A methionine begins the chain of this target, a DUF167 domain-containing protein from candidate-phylum bacteria. It lies in a hydrophobic patch where strands meet a helix, rimmed by polar loops.

Target sequence: MNISVLVKANAKRDEVKLENEVYHVFTKSPSKDGKANISVIYLLSQFLNIPQGSIKIKLGFKSRKKVVEISE

The binder is a nanobody, starting from this sequence: EVQLQASGGGFVQPGGSLRLSCAASGYAASFGIMGWFRQAPGKEREFVSAIYRRDGDITYYADSVKGRFTISRDNSKNTVYLQMNSLRAEDTATYYCAPAVRTGSRILPVSSLYWGQGTQVTVSS

This is the structural model for those sequences.
């Protein structure tokens, strides 16, 4: 299953919102050095109640707009 | 390949009962929250009930079905059930199961693009 993710790095707080079929992920982490991507996986795992190992960034590794794959 | 299989629908008189089943596999088996949604012809798909599959017996119901419907699970079969009692004409719909997420006071499907085959429930005299 694929979901659309929009990341806001350097946010005031960590948060996930689902709006209009897009997962808005707010992270305190900076956008550099892959730190935001690690935070995105963690925050999505908590929001969706799934293991982190089920989550893979499929597209948009260096982009605020990502496609995330969820699998068994 | 079907990763969400809803079954158990049928024709029933008002006041009757049906039990729906939902088996999950593949990506659907990863989710800790499973929900029932329904869609009548010409209407939007609406939330019916949801259950946590891994952490206790946390359940949610739409106001329109509280006291009449009971959601349950069997984790050994990756299966969720919906016991529907005291059925009304307004319950006539196609019933779908899907992974769900809680956002604020709402329960939504994880994605509106990934639906299994639904099961038809028809309540008629």
């Amino acid at each position: 299953m694929n979901i659309s993710v929009l990341v806001k790095a350097n946010a005031k707080r960590d948060e996930v919102k689902l709006e209009n079929e897009v997962y808005h992920v707010f992270t305190k982490s900076p956008s550099k050095d892959g730190k935001a991507n690690i935070s995105v996986i963690y925050l999505l795992s908590q929001f969706l109640n799934i293991p982190q190992g089920s989550i893979k960034i499929k597209l948009g590794f260096k982009s605020r707009k990502k496609v995330v794959e969820i699998s068994e | 390949e079907v990763q969400l299989q809803a079954s158990g629908g049928g024709f029933v008189q008002p006041g009757g009962s049906l039990r729906l089943s939902c088996a999950a596999s593949g990506y659907a088996a990863s989710f800790g929250i499973m929900g029932w949604f329904r869609q009548a012809p010409g209407k939007e798909r609406e939330f019916v009930s949801a259950i946590y599959r891994r952490d206790g017996d946390i359940t949610y119901y739409a106001d329109s079905v509280k006291g009449r419907f009971t959601i349950s699970r069997d984790n050994s079969k990756n299966t969720v059930y919906l016991q529907m009692n005291s059925l009304r004409a307004e319950d006539t719909a196609t019933y779908y199961c899907a992974p769900a997420v809680r956002t604020g006071s709402r329960i939504l499907p994880v994605s509106s693009l990934y639906w299994g085959q639904g099961t038809q429930v028809t309540v008629s005299s």

Residues are numbered sequentially along each chain, not by an antibody scheme. At the start, the binder's Tyr27, Phe31, Val110 and Tyr114 gather around the target's Met1, while its Val101 rests against target Phe47 and Leu48. All structures and binding changes here are computed predictions, not measurements. Each mutant is made from, and compared with, the best design so far, called the reference.

## Mutant 1

How does F31H/Y52K/V101L look for binding? Poor; predicted binding deteriorates sharply, and no reliable pose emerges. In CDR1, the binder's Phe31 lies against target Met1, Leu48, Ile50 and Ile70, a greasy surface that probably suits polar histidine less well. Leucine may also crowd the space of Val101 in CDR3, whereas Tyr52 in CDR2 only grazes the target.

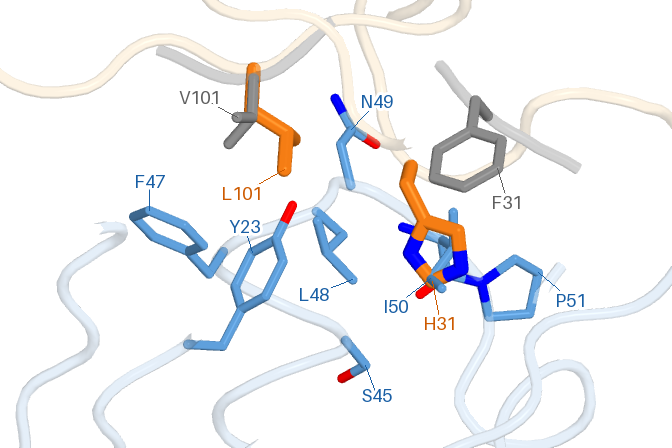
V101L and F31H on the reference pose, with old side chains gray, new ones orange and target residues, including Phe47, Leu48 and Ile50, blue. These views use one predicted model apiece and draw its polar contacts as dashes; the text goes by what most predictions agree on, which may be fewer bonds.

## Mutant 2

Y27R: keep or toss, binding-wise? Toss; modelled binding worsens. The CDR1 tyrosine leans on target Met1, but arginine lies along target Ile70, Ser71 and Glu72 instead, and the binder's Ser30 loses its hydrogen bond to the target's Ser71 backbone. The new contacts apparently do not repay those losses.

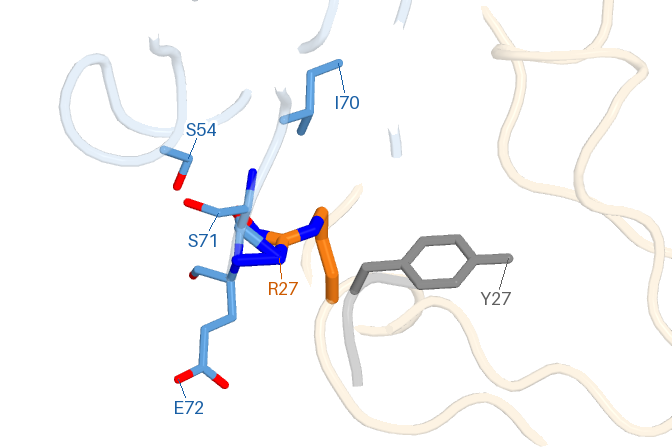
Y27R near target Ile70, Ser71 and Glu72, with the reference overlaid on the new pose.

## Mutant 3

Which word fits the binding of F31H/G32E/I33T/Y52W: stronger or weaker? Much weaker, by prediction, with no dependable pose. Histidine again replaces the binder's Phe31, and glutamate may strain Gly32, whose backbone hydrogen-bonds to that of target Asn49. The binder's Ile33 and Tyr52 only brush that asparagine, but no single change can be blamed.

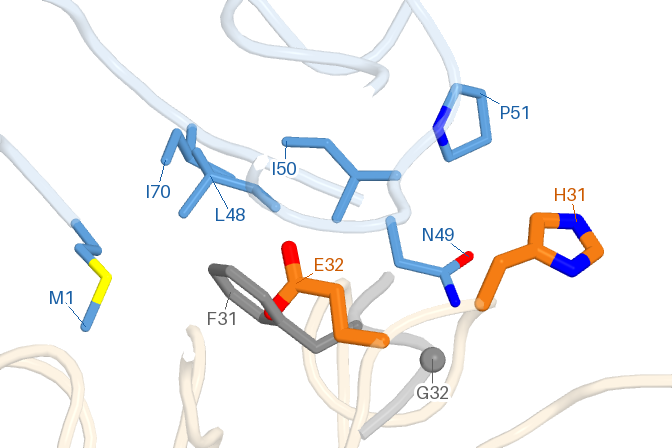
F31H and G32E on the reference pose, near target Met1, Leu48, Asn49 and Ile50.

## Mutant 4

A quick check on A28L/R54N/D57G/V101A: gain, loss, or wash? A large predicted loss, leaving the binder's placement uncertain. Of these four binder residues, only Val101 makes substantial contact. Alanine would cover less of target Phe47 and Leu48, a plausible cause that this mutant does not isolate.

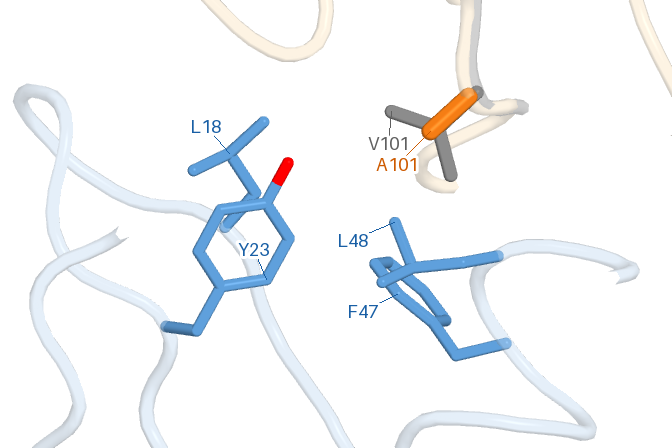
V101A on the reference pose, near target Phe47 and Leu48.

## Mutant 5

Is L113N worse at binding the target than the reference? Yes, it is predicted to be far worse, with no trustworthy pose. The binder's Leu113, in CDR3, has no steady contact with the target, so the contacts do not explain this result.

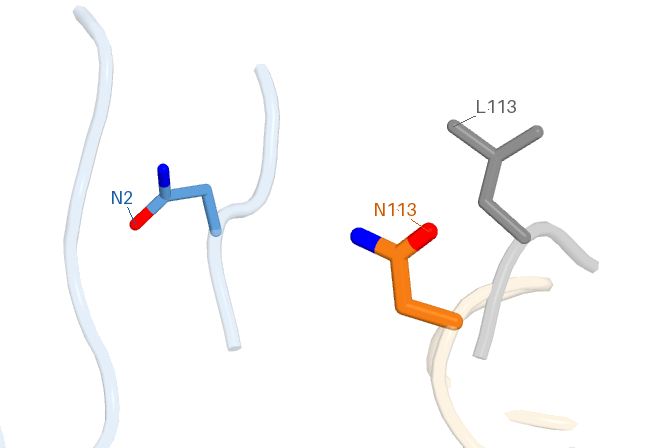
L113N on the reference pose, near target Asn2.

## Mutant 6

How does Y52T/D55I/V101I look for binding? Poor; computed binding falls steeply, and the pose is unresolved. The binder's Tyr52 and Asp55 only skim target Asn49. Isoleucine adds just one carbon to the binder's Val101, so the fit against target Phe47 and Leu48 may be tight, or the CDR2 changes may matter indirectly.

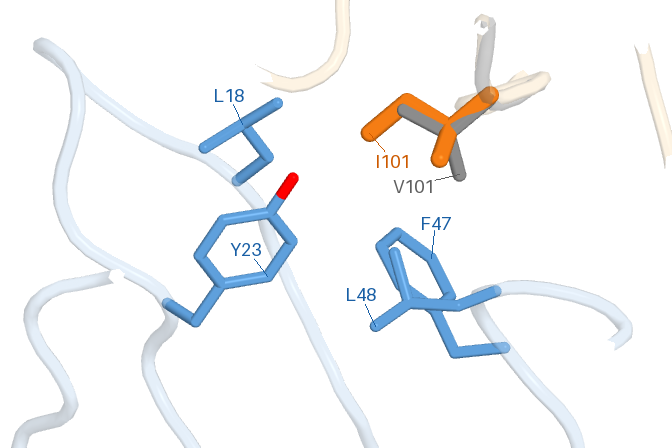
V101I on the reference pose, near target Tyr23, Phe47 and Leu48.

## Mutant 7

A28L/S30R/Y52K/S111N: keep or toss? Keep; predicted binding improves, and this becomes the reference. The binder's position 30 trades its hydrogen bond to target Ser71 for a salt bridge with Glu72. In CDR3, Asn111 settles against target Met1 and hydrogen-bonds to the Asn2 backbone, where serine made only glancing contacts. The binder's Leu28 and Lys52 touch little or nothing.

Elsewhere, the binder's Tyr27 gains contacts with target Ile70, Ser71 and Glu72, while its Gly32, Ser112 and Tyr114 give up hydrogen bonds. A better hold on both ends of the target chain seems to outweigh that cost.

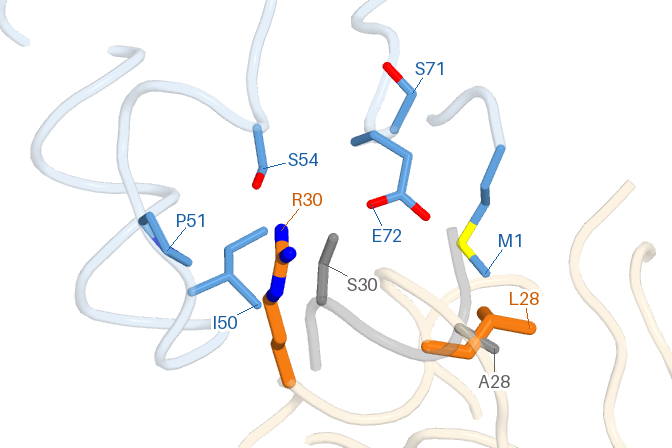
S30R and A28L near target Met1, Ser71 and Glu72.

## Mutant 8

Is binding stronger or weaker with Y27H/F31G/S112G? Far weaker in the prediction, which finds no convincing pose. Glycines remove the binder's Phe31 ring and the Ser112 hydroxyl that bonds to target Glu21. Histidine also shrinks the binder's Tyr27, which now spans target Met1 and Ile70 through Glu72. Any of these could matter.

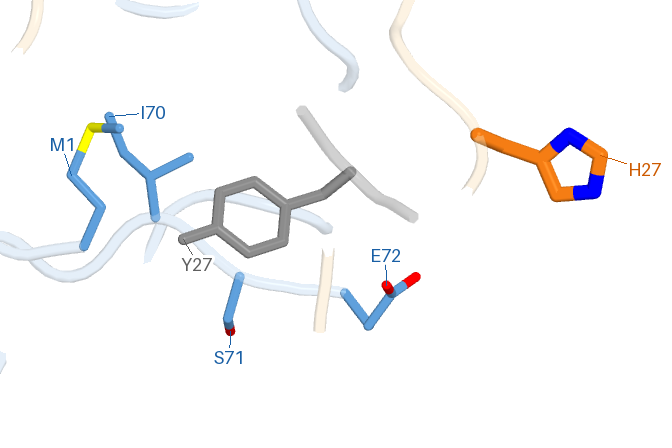
Y27H on the reference pose, near target Met1, Ile70, Ser71 and Glu72.

## Mutant 9

R102K: gain, loss, or wash? A wash for predicted binding, so the reference stays. Arginine and lysine at this CDR3 position both carry a positive charge and only graze target Phe47, which probably leaves little to change.

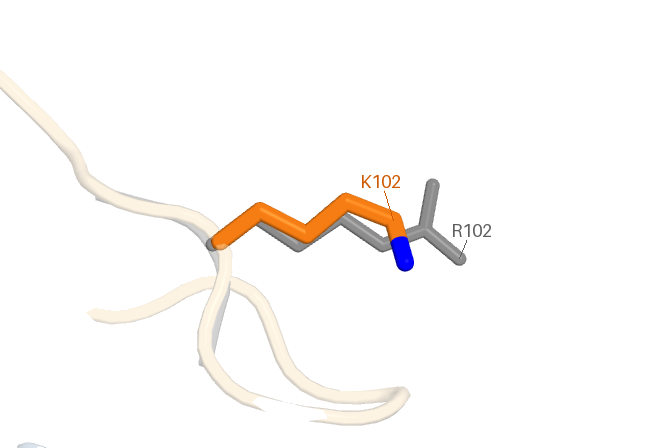
A close-up of R102K, with no target residue near enough to draw.

## Mutant 10

Does R30Y/F31Y/N111K/Y114R bind worse than the reference? Yes, far worse as modelled, with no reliable placement. Tyrosine cannot keep the salt bridge to target Glu72, and the binder's Phe31 gains a hydroxyl in hydrophobic surroundings. Binder positions 111 and 114 also bring charges beside target Met1, probably a poor match.

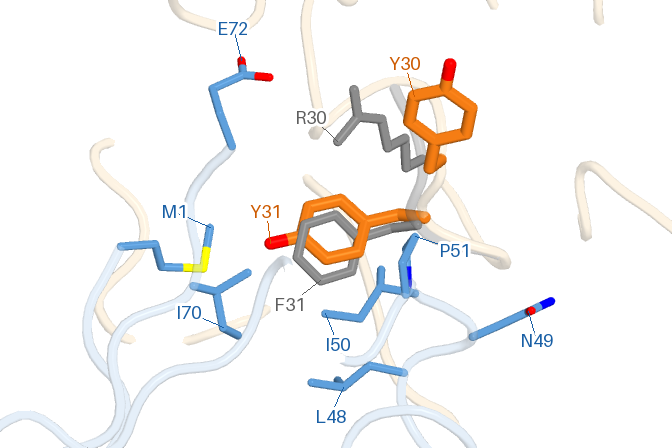
F31Y and R30Y on the reference pose, near target Met1, Ile50, Ile70 and Glu72.

## Mutant 11

How does R30S look for binding? Poor; predicted binding deteriorates. Restoring the binder's original serine removes the salt bridge with target Glu72, leaving faint contacts with target Asn49, Ile50 and Pro51. This single change shows that the arginine contributes, presumably through its reach and charge.

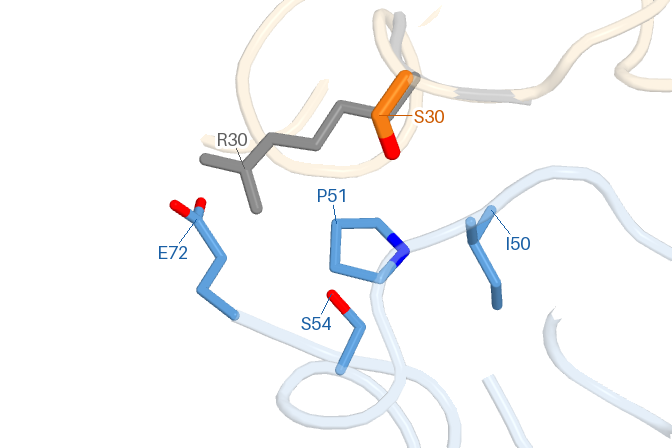
R30S near target Ile50, Pro51 and Glu72.

## Mutant 12

G26D/R30F/L108D: keep or toss? Toss; computed binding worsens greatly, and the pose becomes uncertain. The salt bridge to target Glu72 cannot form, and the binder's new Asp26 may repel that glutamate. In CDR3, another aspartate replaces Leu108, the hydrophobic partner of target Leu18.

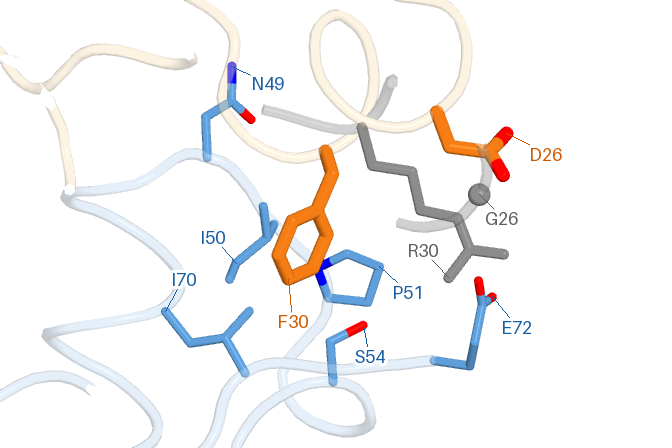
R30F and G26D on the reference pose, near target Ser54, Ile70 and Glu72.

## Mutant 13

Which word fits Y114H binding: stronger or weaker? Weaker, by prediction. The CDR3 tyrosine rests on target Met1, but histidine makes no steady contact. The binder's Asn111 also lets go of target Met1 and Asn2, and its Val101 trades target Leu48 for Leu18. A new hydrogen bond from binder Arg30 to target Ser54 apparently cannot compensate.

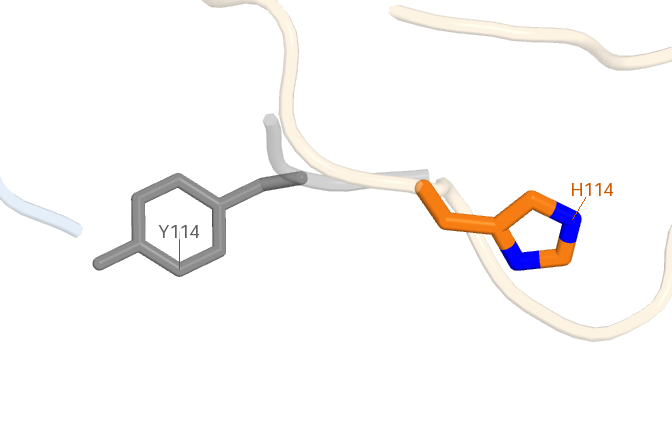
Y114H, with the reference overlaid on the new pose and no target residue near enough to draw.

## Mutant 14

A quick check on R102P/T103V/V110N: gain, loss, or wash? A heavy predicted loss, without a dependable pose. Asparagine puts a polar amide where binder Val110 meets target Met1 and Leu48. Valine removes the hydroxyl through which binder Thr103 bonds to the target's Leu18 backbone, and proline may distort CDR3.

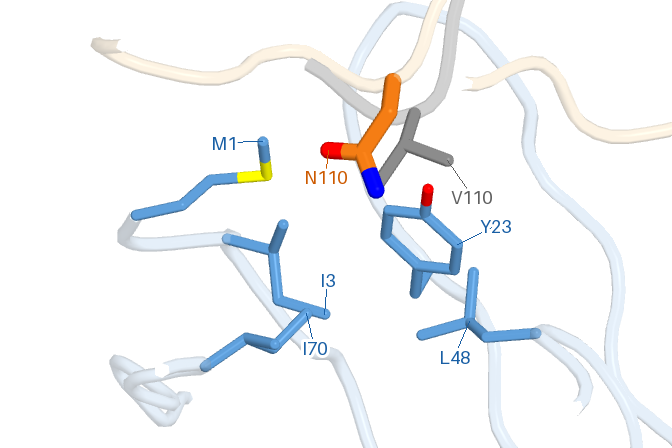
V110N on the reference pose, near target Met1, Tyr23 and Leu48.

## Mutant 15

Is L113N, made in the current reference, worse at binding the target? No, it is predicted to be better, and it becomes the reference. Neither side chain steadily touches the target. The binder's Arg30 gains a hydrogen bond to target Ser54, but mutant 13 has that too, so the contacts explain little. The contrast with mutant 5 suggests that a change's effect depends on the sequence around it.

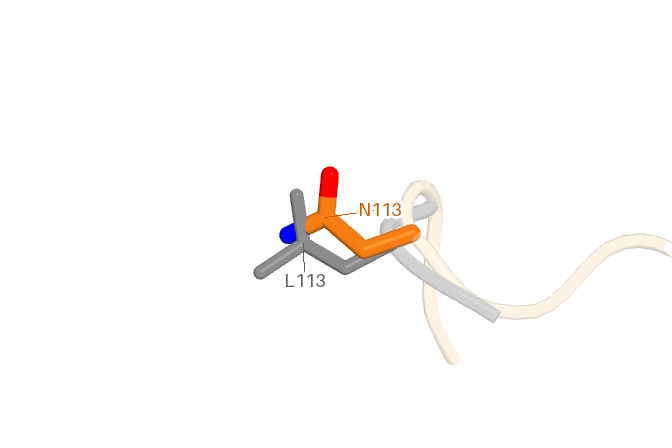
A close-up of L113N, with no target residue near enough to draw.

## Mutant 16

How does R54D/G56I/D57S look for binding? Promising: modelled binding improves, and all three CDR2 changes join the reference. The binder's Arg54 hydrogen-bonds to the backbone of target Asn49, whereas aspartate bonds to its side chain, and binder Arg53 now engages both. Binder positions 56 and 57 still make no steady contact. The fuller pairing with the asparagine probably helps, though no change is tested alone.

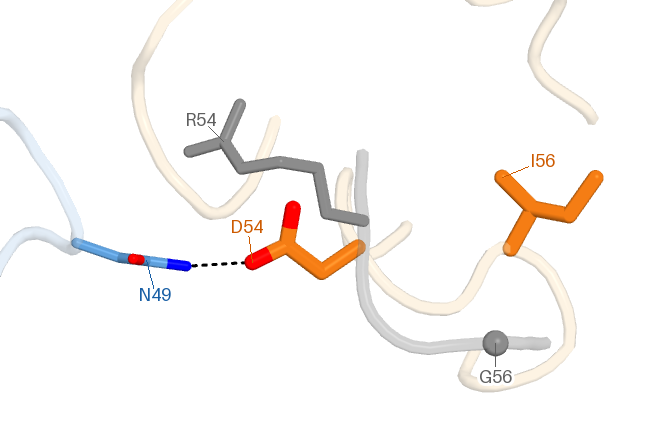
R54D and G56I near target Asn49.

## Mutant 17

V101M/R102W/S112R/N113H: keep or toss? Toss; predicted binding worsens drastically, with no credible pose. Methionine may be too long for the place of binder Val101 against target Phe47 and Leu48. Arginine could attract target Glu21 but may overshoot the hydrogen bond made by binder Ser112. The other two positions have only slight contacts to lose.

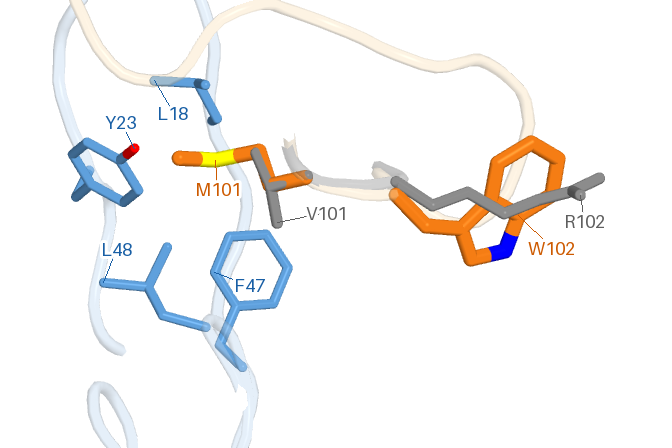
V101M and R102W on the reference pose, near target Leu18, Phe47 and Leu48.

## Mutant 18

Is binding stronger or weaker with Y114F? Neither; it is predicted to be about equal, and the reference keeps tyrosine. Both rings lie against target Met1, so the hydroxyl seems dispensable. Together with Y114H, this suggests that a large, mostly nonpolar ring is what counts.

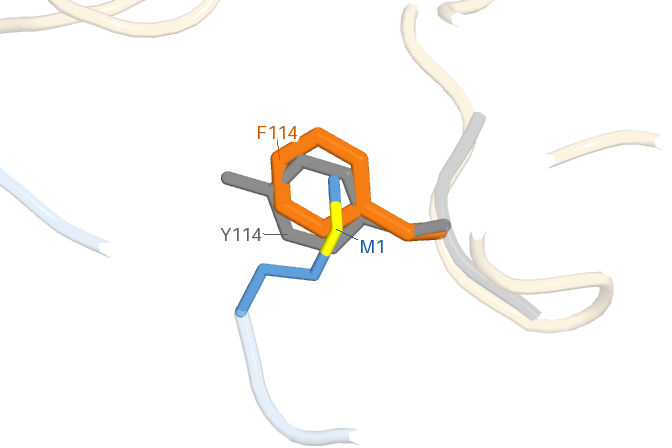
Y114F beside target Met1.

## Mutant 19

F31Y: gain, loss, or wash? A large predicted loss, and the binder can no longer be placed reliably. The only addition is a hydroxyl, on a ring surrounded by target Met1, Leu48, Ile50 and Ile70, where it probably lacks room or a hydrogen-bond partner. This also makes binder position 31 a likelier culprit in mutants 1, 3, 8 and 10.

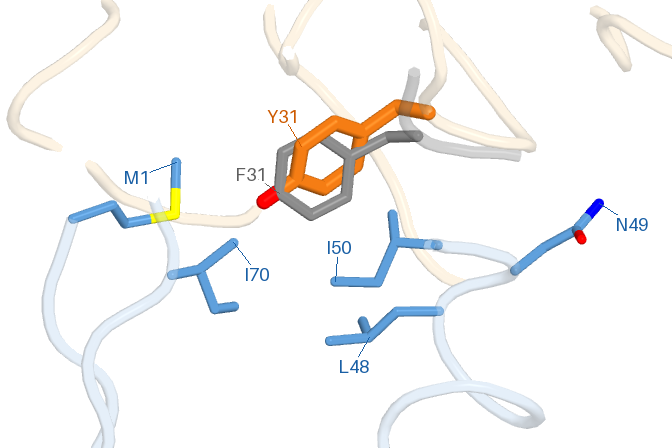
F31Y on the reference pose, near target Met1, Leu48, Ile50 and Ile70.

## What the target wants

The best design is mutant 16, which carries A28L/S30R/Y52K/R54D/G56I/D57S/S111N/L113N. Its interface is modelled with confidence, and it is predicted to bind far better than the starting nanobody.

Final sequence: EVQLQASGGGFVQPGGSLRLSCAASGYLARFGIMGWFRQAPGKEREFVSAIKRDDISITYYADSVKGRFTISRDNSKNTVYLQMNSLRAEDTATYYCAPAVRTGSRILPVNSNYWGQGTQVTVSS

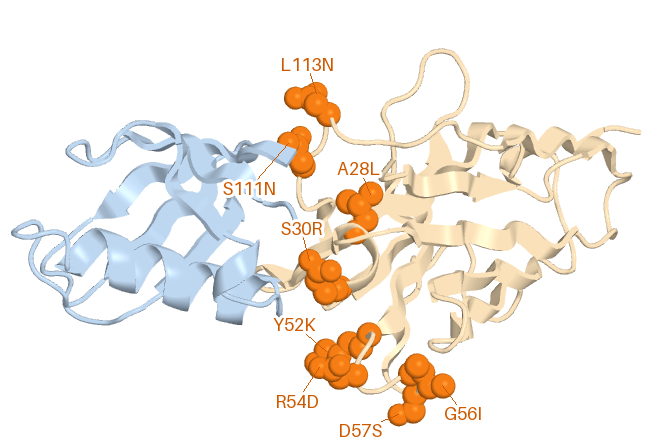
The whole final complex, with the target pale blue, the binder pale orange and side chains that differ from the start as orange spheres.

The predictions favor a closely fitted hydrophobic center around target Met1 and Leu48. On the binder, that means phenylalanine at 31, tyrosine at 27, and tyrosine or phenylalanine at 114. The binder's Val101, Val110, Leu108 and Thr103 extend the contact toward target Phe47 and Leu18. They look worth keeping, though each is changed only alongside other residues.

Around the rim, the predictions favor matched polar partners. The clearest is binder Arg30, which reaches target Glu72 and Ser54. The best design also pairs binder Arg53 and Asp54 with target Asn49, binder Asn111 with the target's Asn2 backbone, and binder Ser112 with target Glu21.

They disfavor polar or charged groups in the hydrophobic center, even one hydroxyl on binder Phe31, as well as losing the salt bridge to target Glu72 and, less certainly, resizing binder Val101. A position with little contact, such as the binder's 113, is best judged afresh whenever the rest of the design changes.